The target is 50S ribosomal protein L19 from Lactococcus.

Target sequence: MTQITIKNLITIDQQTETIHQTFSGDYYQKNQSHFLVYQNELAEKVVMKYDHEMLTITRFSTPSTLIKLHPKVSTQAVITTPVGQQVFDVKTKKHEMIPEGFKTDYEFFQGDTKIAQYALSVRFEEE

Starting nanobody, numbered sequentially along its chain: QVQLQESGGGLVQAGGSLRLSCAASGTIYRFNYMGWYRQAPGKERELVAGILNDGRTKYADSVKGRFTISRDNAKNTVYLQMNSLKPEDTAVYYCAVEDIPRFPVRPPKEYWGQGTQVTVSS

Folding the sequences together gives this model.
Amino acid sequence: MTQITIKNLITIDQQTETIHQTFSGDYYQKNQSHFLVYQNELAEKVVMKYDHEMLTITRFSTPSTLIKLHPKVSTQAVITTPVGQQVFDVKTKKHEMIPEGFKTDYEFFQGDTKIAQYALSVRFEEE
Amino acid sequence: QVQLQESGGGLVQAGGSLRLSCAASGTIYRFNYMGWYRQAPGKERELVAGILNDGRTKYADSVKGRFTISRDNAKNTVYLQMNSLKPEDTAVYYCAVEDIPRFPVRPPKEYWGQGTQVTVSS
């Protein structure tokens, strides 16, 4: 079993909120890819796949959601709402591996408007 | 955290109009989704109308053509203009909003108002 600690520093208009969560889950590595797998507070499976280039987060909701965070490529996040699907542009500023984890900085845009910026830090520890 | 304040409910005769308002306070977040729901006694809560920050809307079939949803993003406020009201529209009306800032690490968070009574007399 692996303890997974998630910190996300969210900044909107110079005000900051910190999310700090800890989950029990699994870590494994296949080739150059690293995987962190846990269940979130809604009992949905979450897979964080990362390597030295990028991060992919898949949340197994209904429907599943997936976001790619790549410093060299603008990507999109699709969110299901009661009205329909909405698309946000994602710009990843930085992604780096650290000992037993990673750090990924990214921003969400809607059109030309920046919605928020994020400093995500994820670490794991074998139990 | 986020607090929602509904206003504009009350008693009105059939055929009349009311305008509901719901203002969000306690945060600087821009909400992605804002909507109105209603619950009549003995029934489940149902979506009445929803609106995204890009202007797209959805209405329950029972209110299409009579109700109009709108929003003021600068004020974090959503409105429901209710025209041609019927006794069947009698319910407690709730506003709900959904933020995006925590996605994708966490699910989007949904916030609910306390509700405002709308009563339509025949």

All structures and binding effects here are computed predictions, not laboratory measurements.

## Trial 1

Binder L52 touches target T81, V83 and Q86, binder R102 forms a salt bridge with target E17, and binder P107 meets target E41 and L42. Does the variant with L52→H, R102→K and P107→Y bind less well than the starting design?

Prediction: Yes, far less well, so the start remains the incumbent, the best design so far. The histidine adds a hydrogen bond to target T81 and the lysine keeps the salt bridge, while the tyrosine moves to target R59. Neighboring CDR3 contacts rearrange, but no single mutation can be blamed.

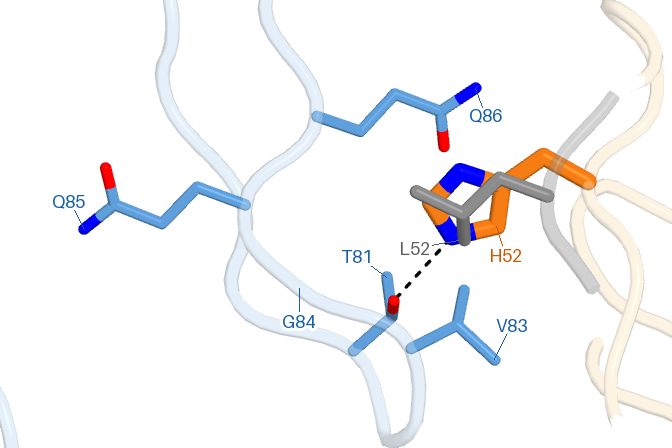
L52→H near target T81, V83 and Q86, with the old side chain gray, the new one orange and target residues blue. Dashes in these pictures mark polar contacts in a single prediction; the text counts only contacts that most of the models share.

## Trial 2

Binder Y33 rests on target P82 and V83, binder T57 grazes that valine, and binder R106 touches target I19 and Q21 while pairing with E41. Are Y33→F, T57→F and R106→G bad news for binding?

Prediction: No, neither good nor bad, and the incumbent stays. Binder F33 keeps the tyrosine's contacts. The glycine gives up the salt bridge, which may be dispensable or offset by contacts gained elsewhere.

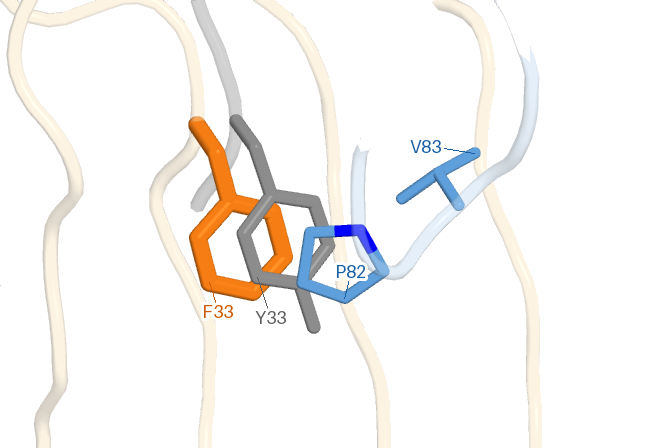
Y33→F beside target P82 and V83.

## Trial 3

Binder Y29 brushes target I12, binder Y33 covers target P82 and V83, and binder F103 lies against target T65, I79 and F108. Should a design with Y29→L, Y33→F and F103→L be prioritized?

Prediction: Yes, computed binding rises, and it becomes the incumbent. Binder L29 makes no lasting contact and F33 keeps its partners. Binder L103 meets target I67, and its backbone hydrogen-bonds to target Y106. The smaller side chain may seat CDR3 better, though its contribution is not isolated.

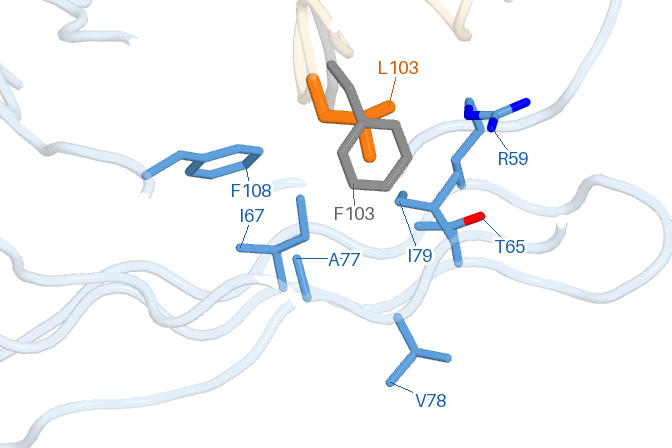
F103→L among target T65, I67, I79 and F108.

## Trial 4

Binder G50 skims target V83, binder D54 skims target Q86 and Q110, and binder P107 rests against target L42 and R59. Would G50→T, D54→T and P107→G leave the nanobody binding any differently?

Prediction: Yes, far more weakly, so the incumbent stays. The variant cannot be placed reliably on the target, leaving no contacts to explain the loss.

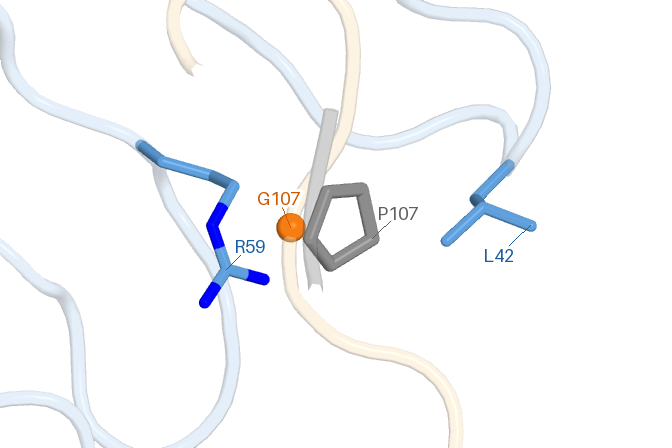
P107→G with target L42 and R59.

## Trial 5

Binder N53 hydrogen-bonds to target Q86 and Q110, binder P104 touches target I57 and L120, and binder V105 touches target N8 and I19. Do N53→H, P104→T and V105→I make a better binder?

Prediction: No, a worse one, and they are dropped. The isoleucine finds target I6, M48 and I57, but the histidine loses the hydrogen bonds and the threonine makes only glancing contact. Either loss could outweigh the new packing.

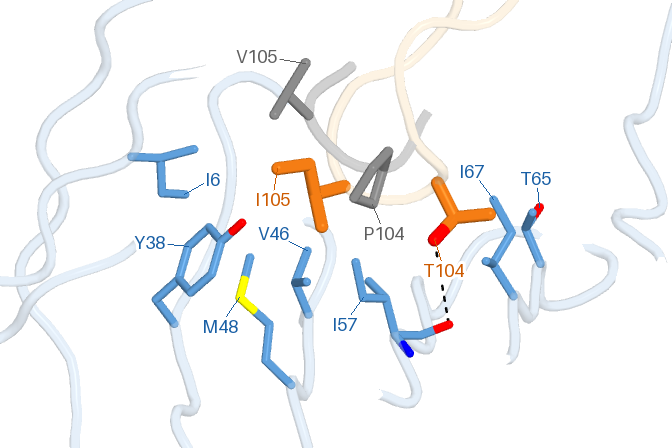
V105→I and P104→T near target I6, M48, I57 and I67.

## Trial 6

Binder N32 hydrogen-bonds to target Q86 and leans on target F88. What does N32→I do to binding?

Prediction: It enhances modelled binding and joins the incumbent. The isoleucine keeps the contact with target F88 but forfeits the hydrogen bond, and the backbone of binder R102 gains one to target N8. A nonpolar side chain probably suits the aromatic surface better than an amide, which must shed water to be buried.

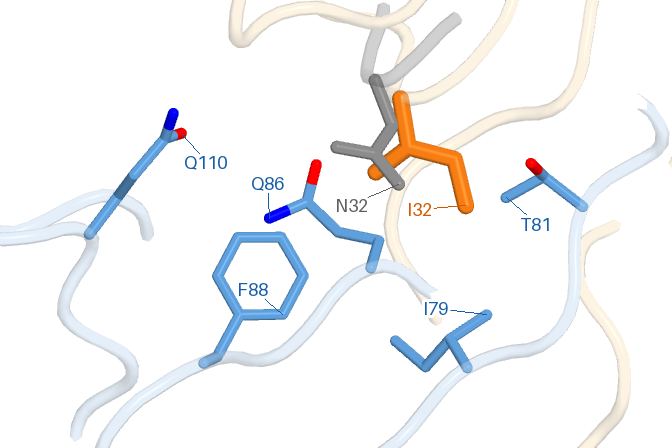
N32→I beside target I79, Q86 and F88.

## Trial 7

Binder L29 grazes target Q15, binder F33 covers target P82 and V83, and binder R102 lies along target I10 and I19 while pairing with E17. Does the variant with L29→I, F33→G and R102→Y bind less well than the incumbent?

Prediction: Yes, far less well, and it is discarded. The glycine loses the ring's contacts, the tyrosine offers target E17 only a hydrogen bond, and the nanobody shifts. Losing the ring, the charge or both plausibly accounts for the drop.

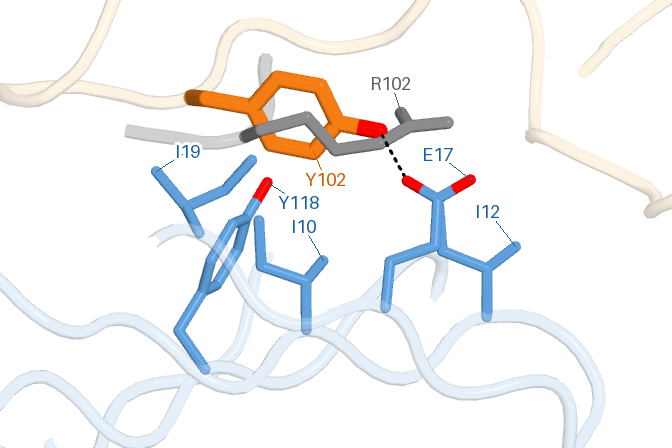
R102→Y near target I10, E17 and I19.

## Trial 8

Binder P101 touches target I79, and its backbone hydrogen-bonds to target Y118. Is P101→L bad news for binding?

Prediction: Yes, it is bad news, and the proline stays. The leucine keeps that bond and reaches target I12, F88 and I115, but binder I100 changes partners and binder R102 loses its backbone bond to target N8. Proline's rigidity may hold these neighbors in place.

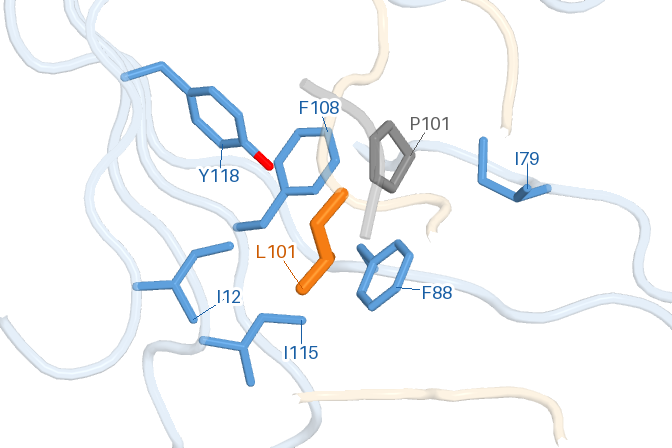
P101→L among target I12, I79, F88, I115 and Y118.

## Trial 9

Binder V105 contacts target I57, R59 and T65 through I67, binder R106 pairs with target E41, and binder K109 has no lasting partner. Should V105→A, R106→E and K109→P be prioritized?

Prediction: Yes, expected binding rises, and all are carried forward. The alanine retains target I57 and a backbone bond to R59. The glutamate hydrogen-bonds to target N40, despite the like charge of target E44 nearby, and the new proline stays clear. Binder P104 gains target L69 and L120, suggesting a better-seated loop, though credit belongs to the whole set.

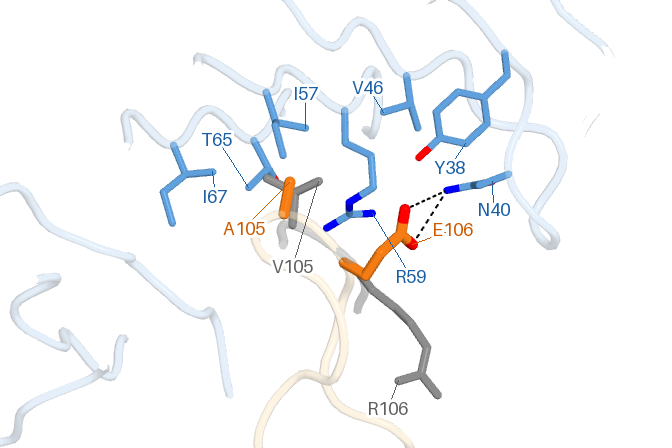
V105→A and R106→E near target N40, I57 and R59.

## Trial 10

Binder R30 touches target I12 and I115, hydrogen-bonds to the latter's backbone and forms a salt bridge with target D13. Would R30→H leave the nanobody binding any differently?

Prediction: No, essentially no differently, and the arginine stays. The histidine keeps only the packing against target I115. The lost polar bonds may be worth little because water competes for them.

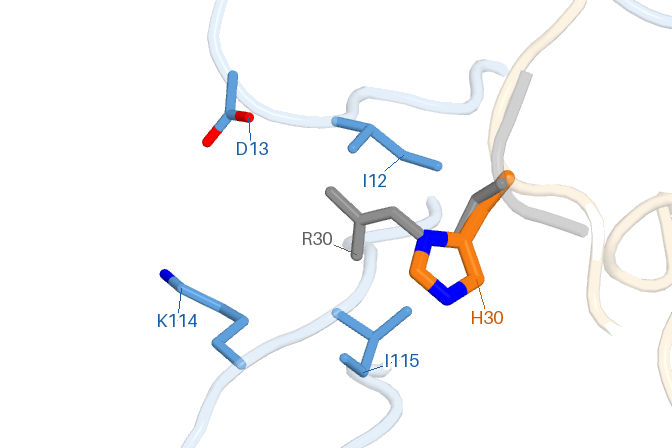
R30→H beside target I12, D13 and I115.

## Trial 11

Binder F33 covers target P82 and V83, while binder N53 and E106 hydrogen-bond to target Q110 and N40, respectively. Do F33→Y, N53→S and E106→S make a better binder?

Prediction: No, it is about the same, and the incumbent stands. The tyrosine adds target T81, binder S53 bonds to target Q86 and Q110, and binder S106 bonds to target E41. Binder P104 loses some hydrophobic contacts, perhaps cancelling these gains.

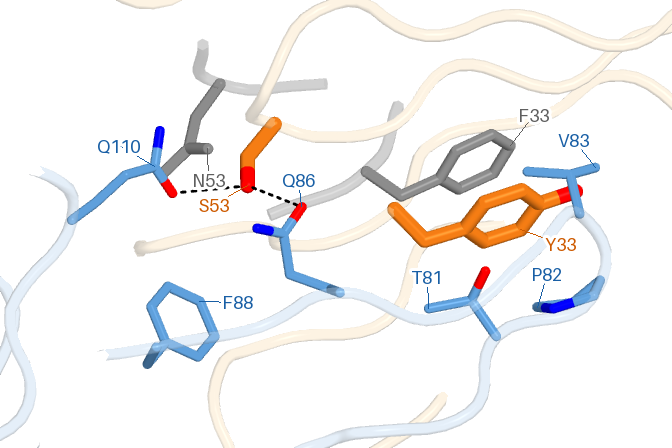
F33→Y and N53→S near target T81, P82, V83, Q86 and Q110.

## Trial 12

Binder F33 sits on target P82 and V83, binder R56 hydrogen-bonds to the backbone of target Q85, and binder A105 touches target I57 and R59. What do F33→Y, R56→T and A105→L do to binding?

Prediction: They impair it and are not kept. The leucine spreads onto target T58 and T65 through I67, while the threonine loses contact. Since the tyrosine appears tolerated in trial 11, the lost bond or the leucine's bulk is the likelier cause.

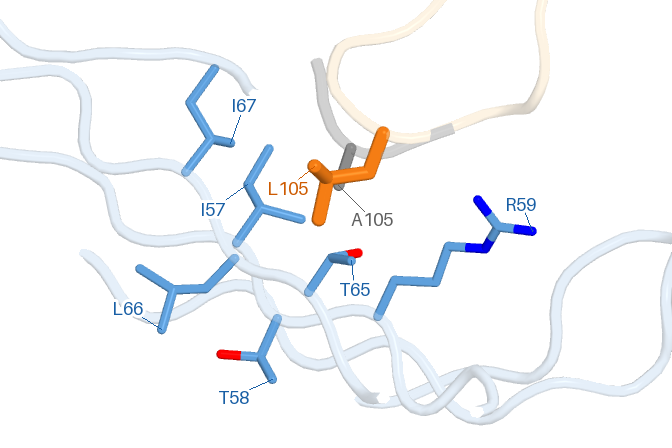
A105→L against target I57, R59, T65 and I67.

## Trial 13

Binder A105 touches target I57, and its backbone bonds to target R59. Does the A105→S variant bind less well than the incumbent?

Prediction: No, about as well, and the alanine stays. The serine instead hydrogen-bonds to target Y38 and N40 and touches V46, while binder P104 loses target L69 and L120. New polar contacts seem to balance lost packing.

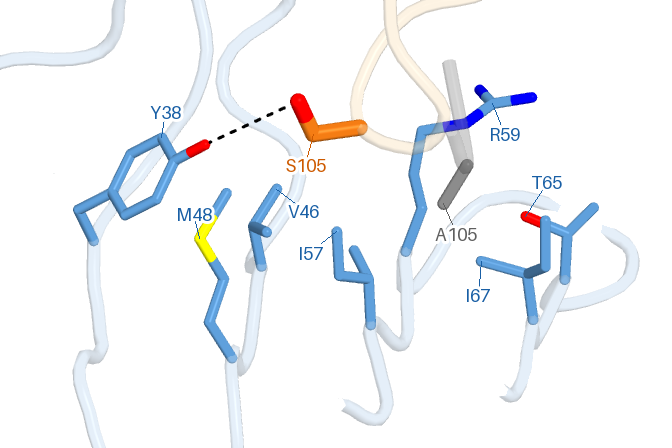
A105→S among target Y38, V46, I57 and R59.

## Trial 14

Binder D54 only brushes target Q86 and Q110. Is D54→K bad news for binding?

Prediction: No, neither good nor bad, so the incumbent is unchanged. The lysine lies against target Q110. That a charge reversal matters so little suggests a peripheral position.

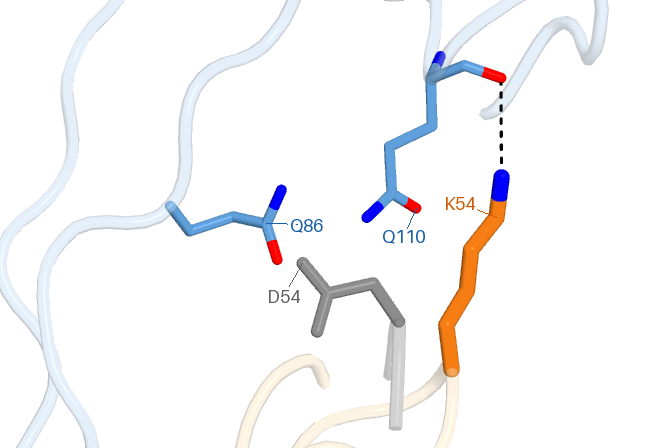
D54→K beside target Q86 and Q110.

## Trial 15

Binder L52 touches target T81 and V83, binder R56 bonds to the backbone of target Q85, and binder I100 nestles against target F88, F108 and I115. Should L52→T, R56→L and I100→K be prioritized?

Prediction: No, computed binding falls sharply, and the incumbent stays. The lysine leaves the hydrophobic patch to pair with target E17, the bond to target Q85 disappears, and the nanobody shifts. The new salt bridge probably cannot repay the lost packing, though the other mutations may share the blame.

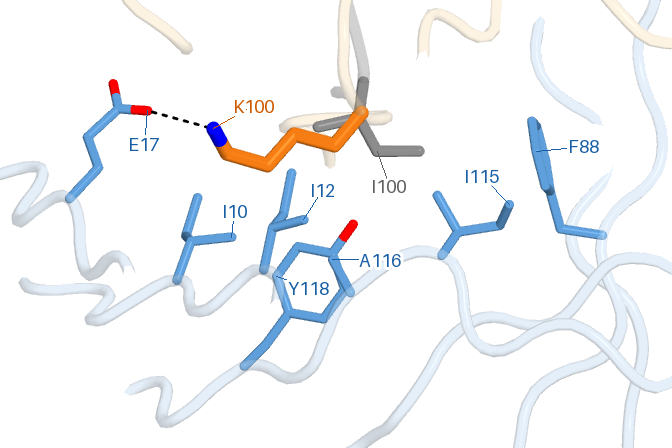
I100→K near target I10, E17, F88 and I115.

## Trial 16

Binder F33 and L52 together cover target T81, P82 and V83, and binder G50 grazes that valine. Would F33→L, G50→F and L52→A leave the nanobody binding any differently?

Prediction: Yes, far more weakly, and they are dropped. The leucine and phenylalanine both touch target V83, but the mutated positions no longer cover target T81 or P82. This suggests that shape matters here as well as hydrophobicity.

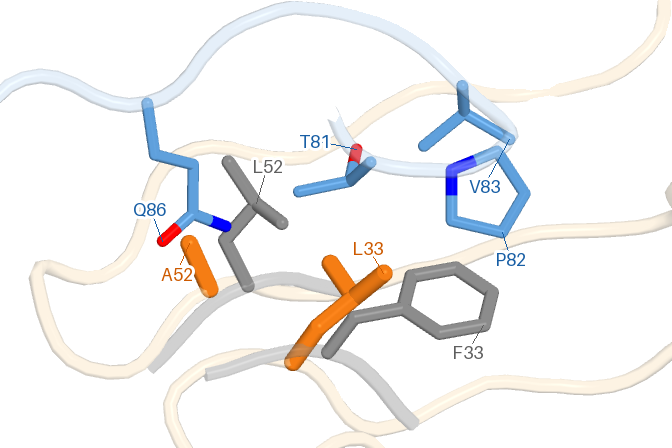
F33→L and L52→A around target T81, P82 and V83.

## Trial 17

Binder F33 covers target P82 and V83, binder P104 sits among target I57, I67, L69, Y106 and L120, and binder P107 touches target R59. Do F33→R, P104→V and P107→N make a better binder?

Prediction: No, a worse one, and the incumbent holds. The asparagine hydrogen-bonds to target R59, but the new arginine misses target P82 and the valine reaches only target T65 and I67. Poorer packing and a looser loop are both plausible causes.

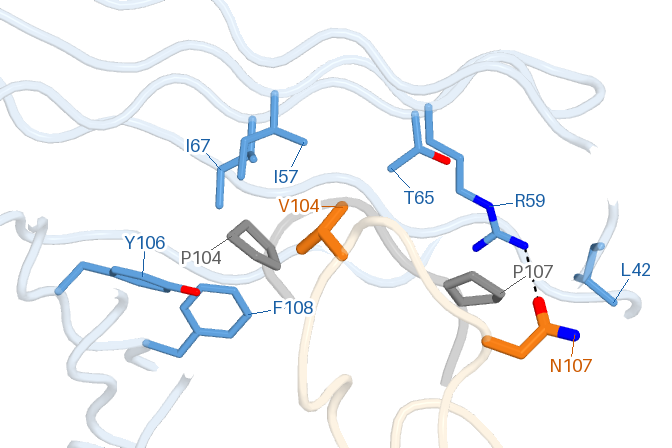
P104→V and P107→N near target I57, R59, T65 and I67.

## Trial 18

Binder I32 touches target I79 and F88, binder G50 skims target V83, and binder A105 meets target I57 and R59. What do I32→V, G50→D and A105→G do to binding?

Prediction: They impair it and are not kept. The valine retains target F88, the aspartate finds no partner, and the glycine loses target I57. The nanobody shifts, loosening contacts with target T81 through V83, possibly because a charge is unwelcome beside that largely nonpolar stretch.

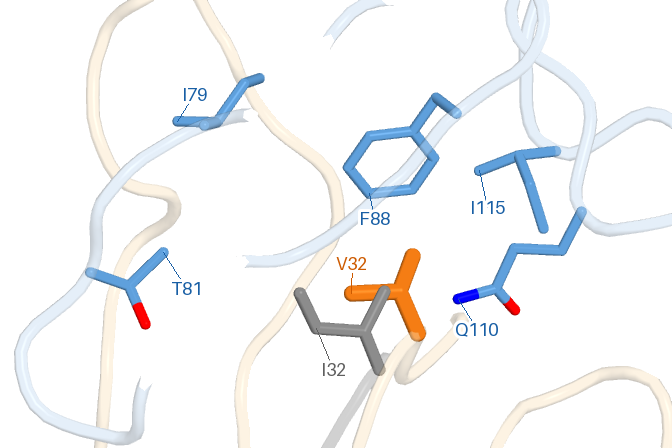
I32→V among target I79, F88, Q110 and I115.

## The final design

The best design comes from trial 9 and is predicted to bind far better than the start. It carries Y29→L, N32→I, Y33→F, F103→L, V105→A, R106→E and K109→P.

Final sequence: QVQLQESGGGLVQAGGSLRLSCAASGTILRFIFMGWYRQAPGKERELVAGILNDGRTKYADSVKGRFTISRDNAKNTVYLQMNSLKPEDTAVYYCAVEDIPRLPAEPPPEYWGQGTQVTVSS

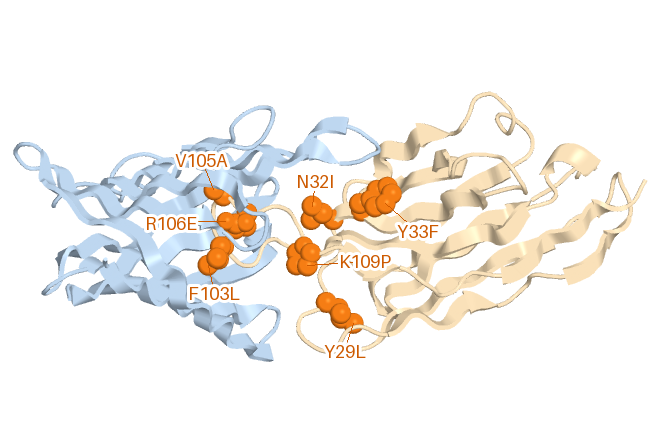
The final complex, with the target pale blue, the binder pale orange and side chains that differ from the start as orange spheres.

## What this target wants

The predictions favor nonpolar side chains on the target's hydrophobic strands. Binder I32, I100 and P101 cover target I79, F88, F108 and I115, and single mutations support isoleucine over asparagine at 32 and proline over leucine at 101. Binder P104 fills the patch around target I57, I67 and L120, flanked by leucine at 103 and a small alanine or serine at 105.

Combined mutations, which are less conclusive, favor an aromatic ring at binder position 33 and leucine at 52 around target P82 and V83. They also favor keeping binder R102 against target E17, and hydrogen-bonding side chains at 53 and 56 for target Q110 and Q85.

Binder positions 30, 54 and 106 appear tolerant of changes in charge. The predictions argue against stripping the ring from 33, replacing the CDR3 prolines at the interface, or placing charges at 50 or 100.